# Minibinder substitutions against ribosomal protein uS8c

The target was the small ribosomal subunit protein uS8c from Cyanidioschyzon merolae.

Target sequence: MDTLSQMLTKIRNAQMARHRWVLVPASRMNWNVAQVLREEGLIAQVQPADLHLRIQLKPKRIQRIWRVSKPGLRIYSSYKNMPKVLGMLIISTSKGVMTHQKAKQMQVGGEILCGVY

Starting binder sequence: VEELRRMAEAVFDMLLAVNKVHIRLNKKMDAVLEALEETGEERGEDGLTAAEYEAMLENVEDVMMNILALYARVAAELEAEEEAEEAAEGGEHQ

Modelled complex:
Amino acid sequence: MDTLSQMLTKIRNAQMARHRWVLVPASRMNWNVAQVLREEGLIAQVQPADLHLRIQLKPKRIQRIWRVSKPGLRIYSSYKNMPKVLGMLIISTSKGVMTHQKAKQMQVGGEILCGVY
Amino acid sequence: VEELRRMAEAVFDMLLAVNKVHIRLNKKMDAVLEALEETGEERGEDGLTAAEYEAMLENVEDVMMNILALYARVAAELEAEEEAEEAAEGGEHQ
Repeated sequence: MDTLSQMLTKIRNAQMARHRWVLVPASRMNWNVAQVLREEGLIAQVQPADLHLRIQLKPKRIQRIWRVSKPGLRIYSSYKNMPKVLGMLIISTSKGVMTHQKAKQMQVGGEILCGVY
Repeated sequence: VEELRRMAEAVFDMLLAVNKVHIRLNKKMDAVLEALEETGEERGEDGLTAAEYEAMLENVEDVMMNILALYARVAAELEAEEEAEEAAEGGEHQ
């Protein structure tokens, strides 16, 4: 399981168990995805903690989070053919990691990393 | 081009349908988790535990991923055919 998938699973499990925080593997991708989650109000805070990121959760805020693009099957979408909302999608683009709505506004396509609602 | 457009629409409709199933299953699992905390009941109205709903959600997420991959391939083929058609139209202005 890659580090992004590990982070999403840990967040999902911690949210279901009603924990207030969770440690996830530190990586540039995990940091960027966590920042999008924070900016969208889905988590309270993310802080570096040595080899991990400490994510402070909001009670019941994230209902479901799941991986879309996997190392064995990467999924790309152009901004012209961006799928209609299936919740919030987080996209890795040439201009950074962002929501699908922002990617469409900026007219950039990219890899669909995960979905959340 | 028109056949590819119809295929893309059909694949997108599949994605919308699976998304509705995903949301409904997650709501059912959340209700079971809430009832478990409040009363200790492990099974919901359908006789399923939260763990059983989680397994179903993971299967649905795999299906959603495969449908998205199919949609991306069809959309790429549609875009390529539209570009080829526009190039041919530009060459016919003579």

All structures and effects described here were computed predictions, and none was confirmed by experiment.

## Trial 1: I23→K, E54→L and D62→H

With I23→K, E54→L and D62→H, the binder was predicted to bind much more weakly than the starting design, the initial reference. Binder I23 had rested against target Y117, while E54 had formed salt bridges with target R12 and R64, and D62 with target K70. The variant could not be placed reliably. Removing acids and adding a lysine probably suited this basic surface poorly.

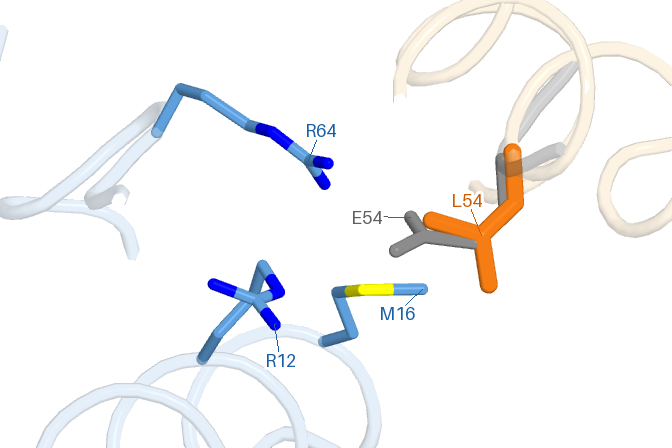
E54→L near target R12, M16 and R64, with the variant overlaid on the earlier pose, the old side chain gray, the new one orange and target residues blue. Each close-up shows one of several predicted models, with close polar atoms joined by dashes; the text follows the consensus of the predictions, so the two can differ.

## Trial 2: F12→Y, N19→T and E54→D

The combination of F12→Y, N19→T and E54→D was predicted to bind more tightly and became the reference. The shorter D54 kept the salt bridge to target R64, gave up R12 and met M16, while binder E79 gained a hydrogen bond to target N81. However, Y12 only grazed target K84, where phenylalanine had packed against P83 and K84, and T19 had little hold on target L86. The gains may have outweighed this looser packing, but no substitution was isolated.

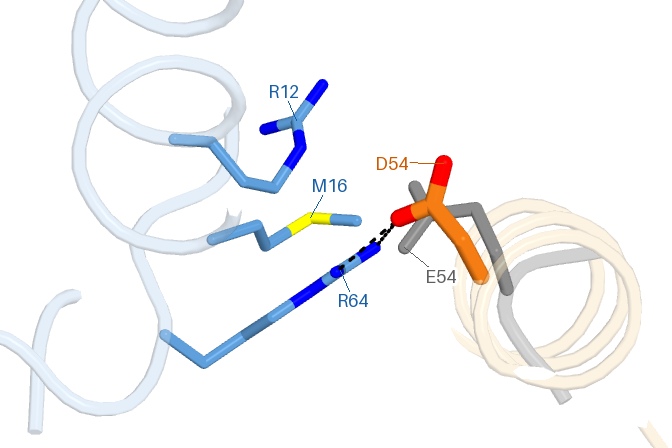
E54→D beside target R12, M16 and R64.

## Trial 3: E61→W and A75→M

Predicted binding was much weaker with E61→W and A75→M. In the binder's second helix, E61 had paired with target R64 and lain against W66, and A75 had touched target N81. No dependable arrangement emerged, so either the lost charge or the added bulk could have been responsible.

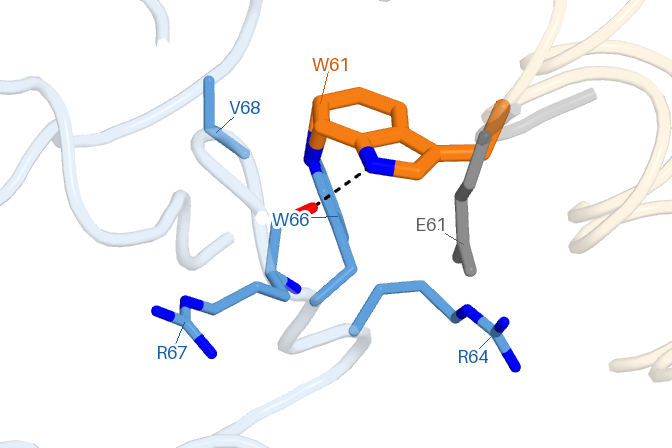
E61→W among target R64, W66, R67 and V68.

## Trial 4: I23→V and A69→S

I23→V and A69→S left predicted binding about the same, and the reference stood. Binder V23 still reached target L86 and Y117, and S69 still met target I75, although binder H22 lost its backbone hydrogen bond to Y117. The preserved packing may explain why these modest changes were tolerated.

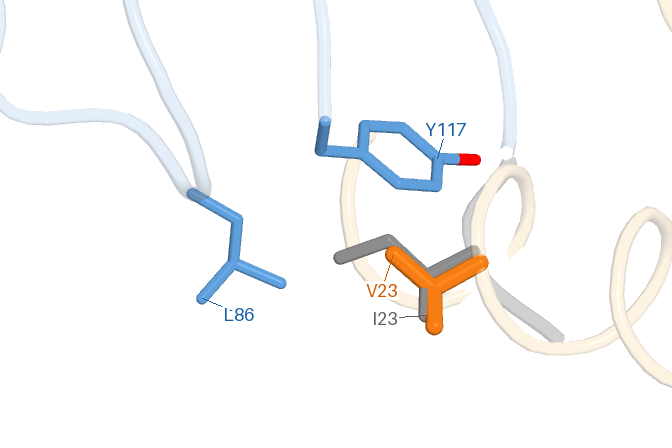
I23→V next to target L86 and Y117.

## Trial 5: D30→E and E61→K

The variant carrying D30→E and E61→K was predicted to bind much more weakly. Binder D30 and E61 had formed salt bridges with target R18 and R64, respectively. The new binding geometry was uncertain, but placing a positive charge opposite R64 seemed a likelier cause than lengthening an acid.

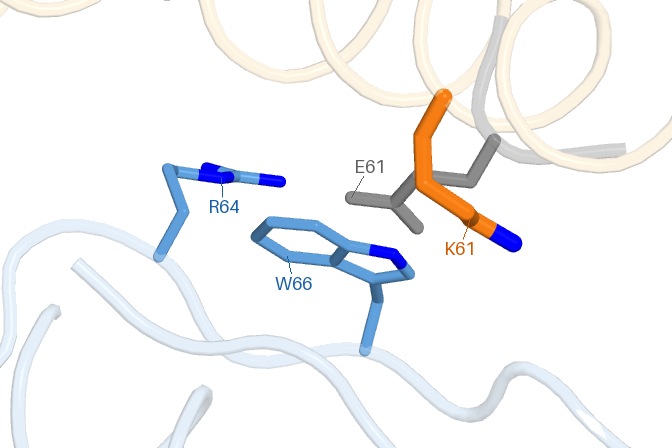
E61→K with target R64 and W66.

## Trial 6: M29→W and M65→F

Introducing M29→W and M65→F weakened predicted binding greatly. Binder W29 kept the contact with target M16, and F65 added target V68 and I75 to the K70 and L73 that methionine had touched. Among other shifts, binder D54 left M16. Rigid rings may have fitted less well than flexible methionines, though the contacts did not explain so large a loss.

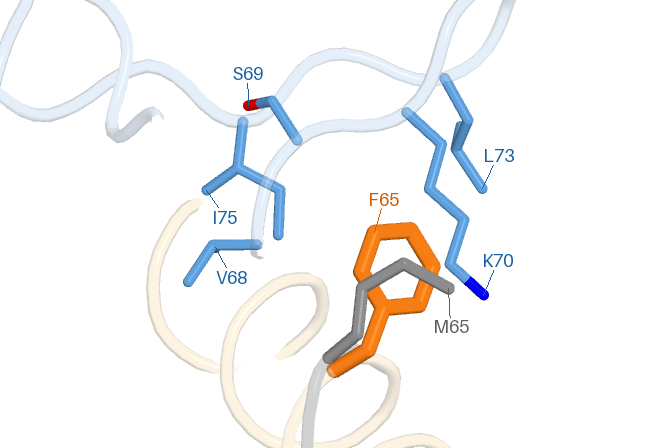
M65→F among target V68, K70, L73 and I75.

## Trial 7: E61→D, L68→Q and A69→V

Together, E61→D, L68→Q and A69→V gave a design expected to bind much more weakly. It had no trustworthy placement, whereas in the reference binder L68 had covered target I75 and P83, and A69 had also touched I75. A polar glutamine plausibly suited that hydrophobic patch badly, and the shorter D61 may have struggled to reach target R64.

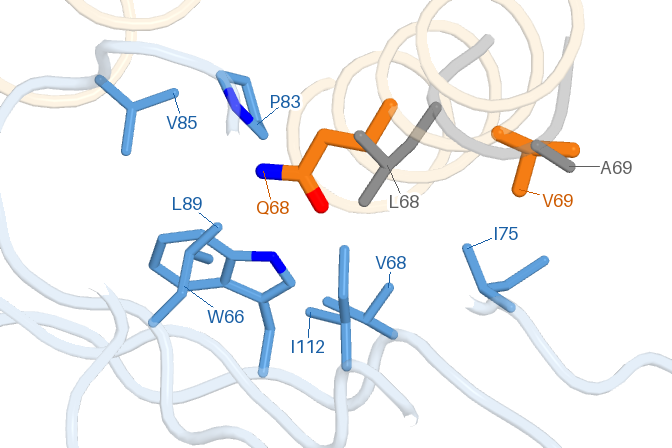
L68→Q and A69→V near target W66, V68, I75 and P83.

## Trial 8: N26→H, D54→L and E83→K

Much weaker binding was predicted for N26→H, D54→L and E83→K. Binder N26 had hydrogen-bonded to the backbone of target Q63, D54 had paired with target R64, and E83 had lacked a consistent partner. The variant's contacts could not be assigned, but leucine cannot form a salt bridge, and a more positive binder may have been less attracted to this site.

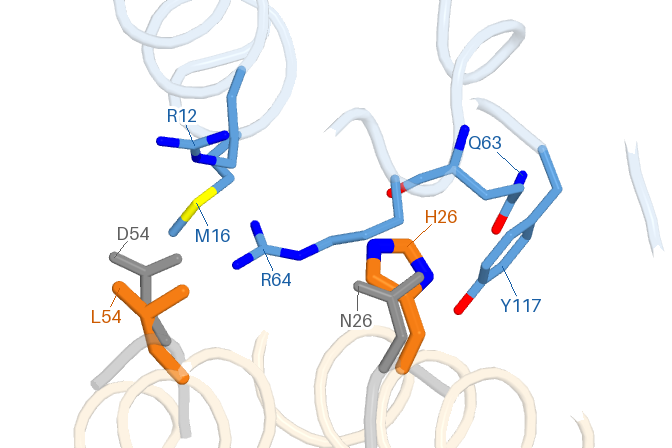
N26→H and D54→L with target R12, M16, Q63, R64 and Y117.

## Trial 9: D54→N and E61→P

After D54→N and E61→P, the binder was predicted to bind much more weakly. Both substitutions removed acidic partners of target R64, and the complex was left poorly defined. Proline may also have distorted the binder's second helix, since it cannot donate a backbone hydrogen bond.

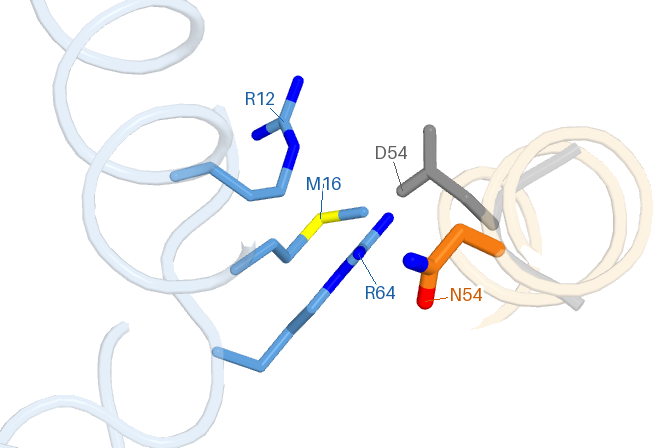
D54→N near target R12, M16 and R64, with the variant superimposed on the earlier pose.

## Trial 10: Y12→Q

Y12→Q alone was predicted to bind much more tightly, and this variant became the reference. Where tyrosine in the first helix had only brushed target K84, glutamine packed against it and hydrogen-bonded to its backbone. Binder L15 moved from target P83 to V85, T19 settled against target L86, and E34 gained a salt bridge to target R18. A flexible amide probably reached the backbone more easily than a ring, helping to seat the helix.

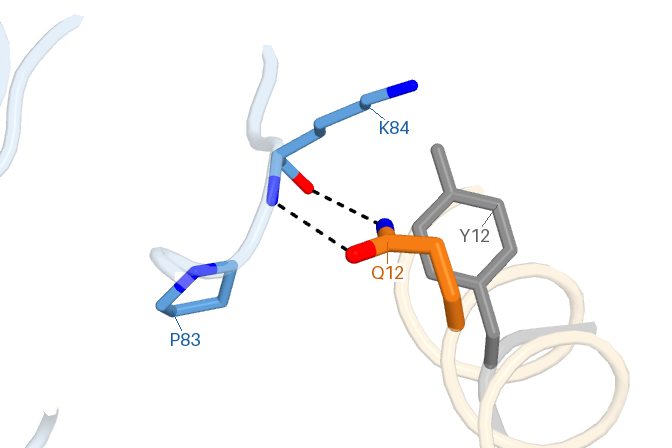
Y12→Q beside target P83 and K84.

## Trial 11: H22→W and A69→W

Pairing H22→W with A69→W produced weaker predicted binding. Binder W22 still lay against target R64, W66 and Y117 but lacked histidine's hydrogen bonding to Y117. Binder N26 also lost its bond to target Q63, and E34 its bridge to target R18. New contacts, including that of W69 with target L73, apparently did not compensate.

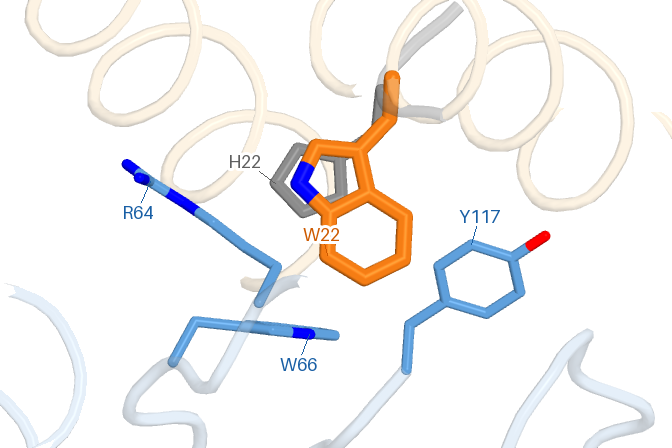
H22→W with target R64, W66 and Y117.

## Trial 12: T19→N and E34→D

The design with T19→N and E34→D was predicted to bind more tightly and was carried forward as the reference. Asparagine, the starting residue at position 19, kept threonine's packing against target L86 and added a hydrogen bond to its backbone. D34 preserved the salt bridges to target R18 and K60, and binder D30 regained one to R18. Either substitution could have supplied the benefit.

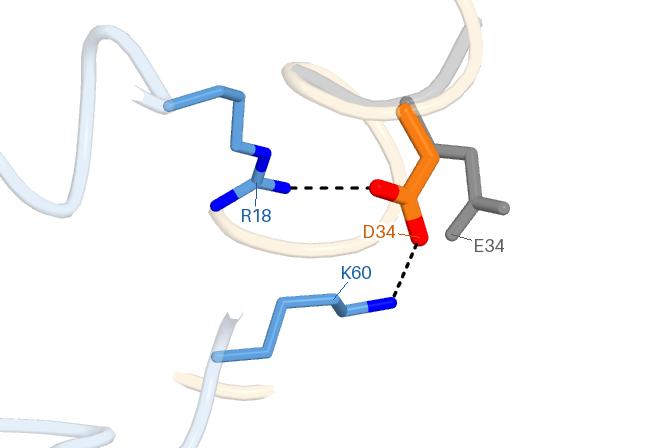
E34→D next to target R18 and K60.

## Trial 13: Q12→M, N19→D and E61→M

Modelled binding became much weaker with Q12→M, N19→D and E61→M. Binder M12 and D19 lost the hydrogen bonds to the backbone of target K84 and L86, consistent with neither side chain being a donor. M61 stayed against target R64 and W66 without a salt bridge, and binder H22 lost contact with W66. Packing alone seemed a poor replacement for these polar interactions.

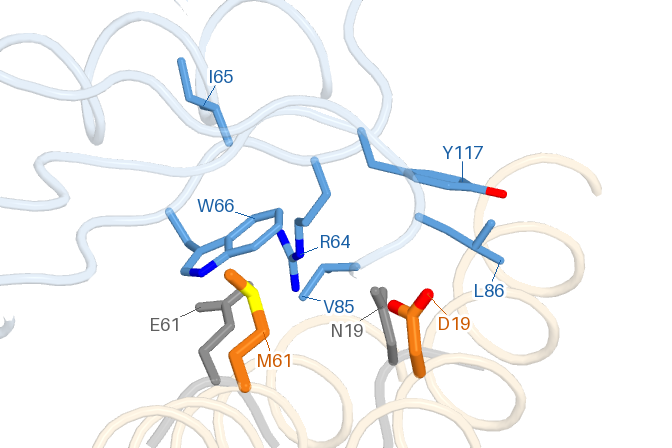
N19→D and E61→M near target R64, W66, V85 and L86.

## Trial 14: E79→D

E79→D made no appreciable difference to predicted binding and was not kept. Aspartate formed hydrogen bonds to target S78 and N81 just as glutamate had, suggesting that either length could reach this loop.

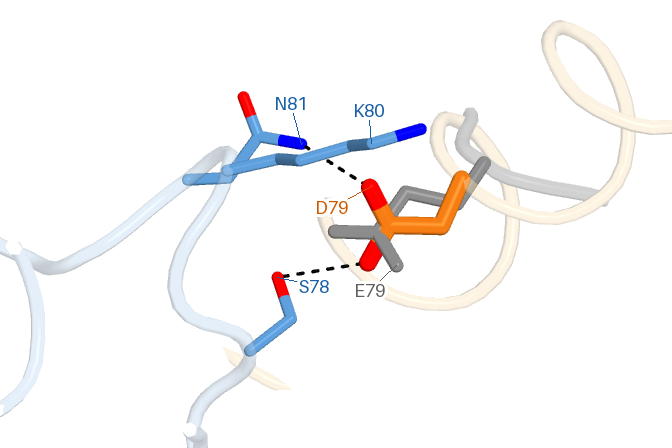
E79→D beside target S78, K80 and N81.

## Trial 15: N26→Y

With N26→Y, the binder was predicted to bind about as tightly as the reference, which was retained. Tyrosine exchanged the hydrogen bond to the backbone of target Q63 and the contact with R64 for packing against Q63 and Y117. The trade appeared roughly even.

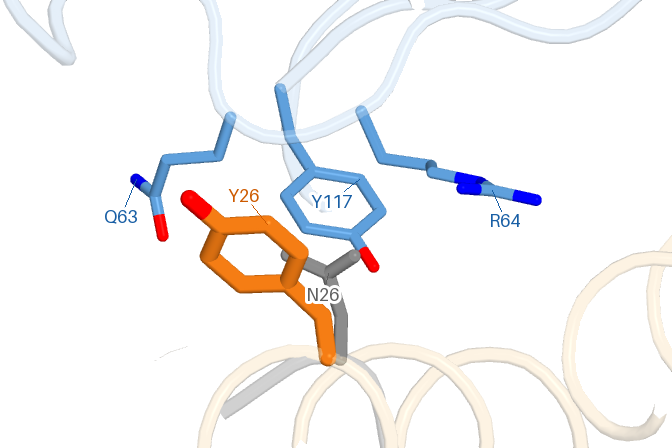
N26→Y among target Q63, R64 and Y117.

## Trial 16: L33→F, L68→M and E79→D

The set of L33→F, L68→M and E79→D was predicted to bind more weakly. Binder F33 kept target M16 but lost R18, M68 exchanged target P83 for L89, and D54 lost its contact with M16. Because E79→D had been neutral alone, one or both leucine replacements probably caused the decline.

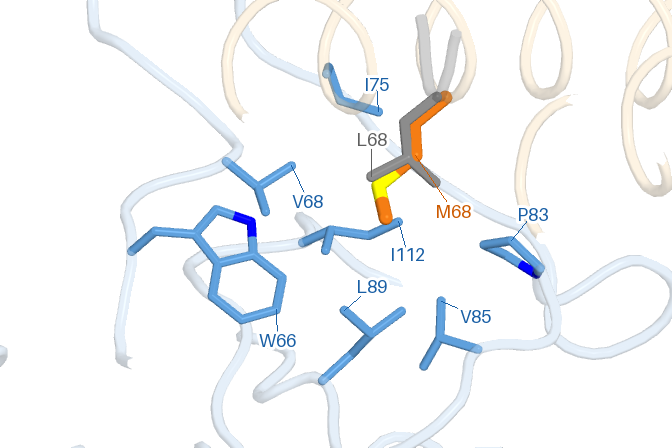
L68→M near target V68, I75, P83 and L89.

## The design with F12→Q, E34→D and E54→D

The reference from trial 12 ranked best overall and was predicted to bind much more tightly than the starting design.

Final binder sequence: VEELRRMAEAVQDMLLAVNKVHIRLNKKMDAVLDALEETGEERGEDGLTAAEYDAMLENVEDVMMNILALYARVAAELEAEEEAEEAAEGGEHQ

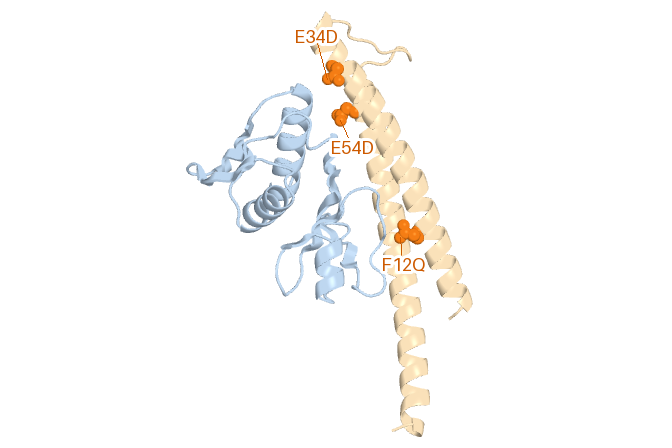
The final complex, with the target pale blue, the binder pale orange and side chains that differ from the start as orange spheres.

The predictions favored acids facing the target's basic residues: binder D54 and E61 at target R64, and D30, D34 and E37 around target R18. They also favored hydrogen-bond donors along the first helix, with Q12 and N19 reaching the backbone of target K84 and L86, and H22 engaging target Y117. Of these, only Q12 was supported by a single substitution. Aliphatic side chains suited the hydrophobic contacts, with binder M29 and L33 on target M16, M65 on target V68, and L68 across target V68, I75 and P83.

Binder positions 23, 69 and 79 tolerated modest changes, and position 26 accepted tyrosine. The predictions argued against removing the acid at 54, losing the amides at 12 and 19, or placing large aromatics at 22, 29, 33, 65 or 69, although those warnings came from combined substitutions. The most consistent caution concerned E61: every variant that replaced it, always alongside other changes, was predicted to bind much more weakly.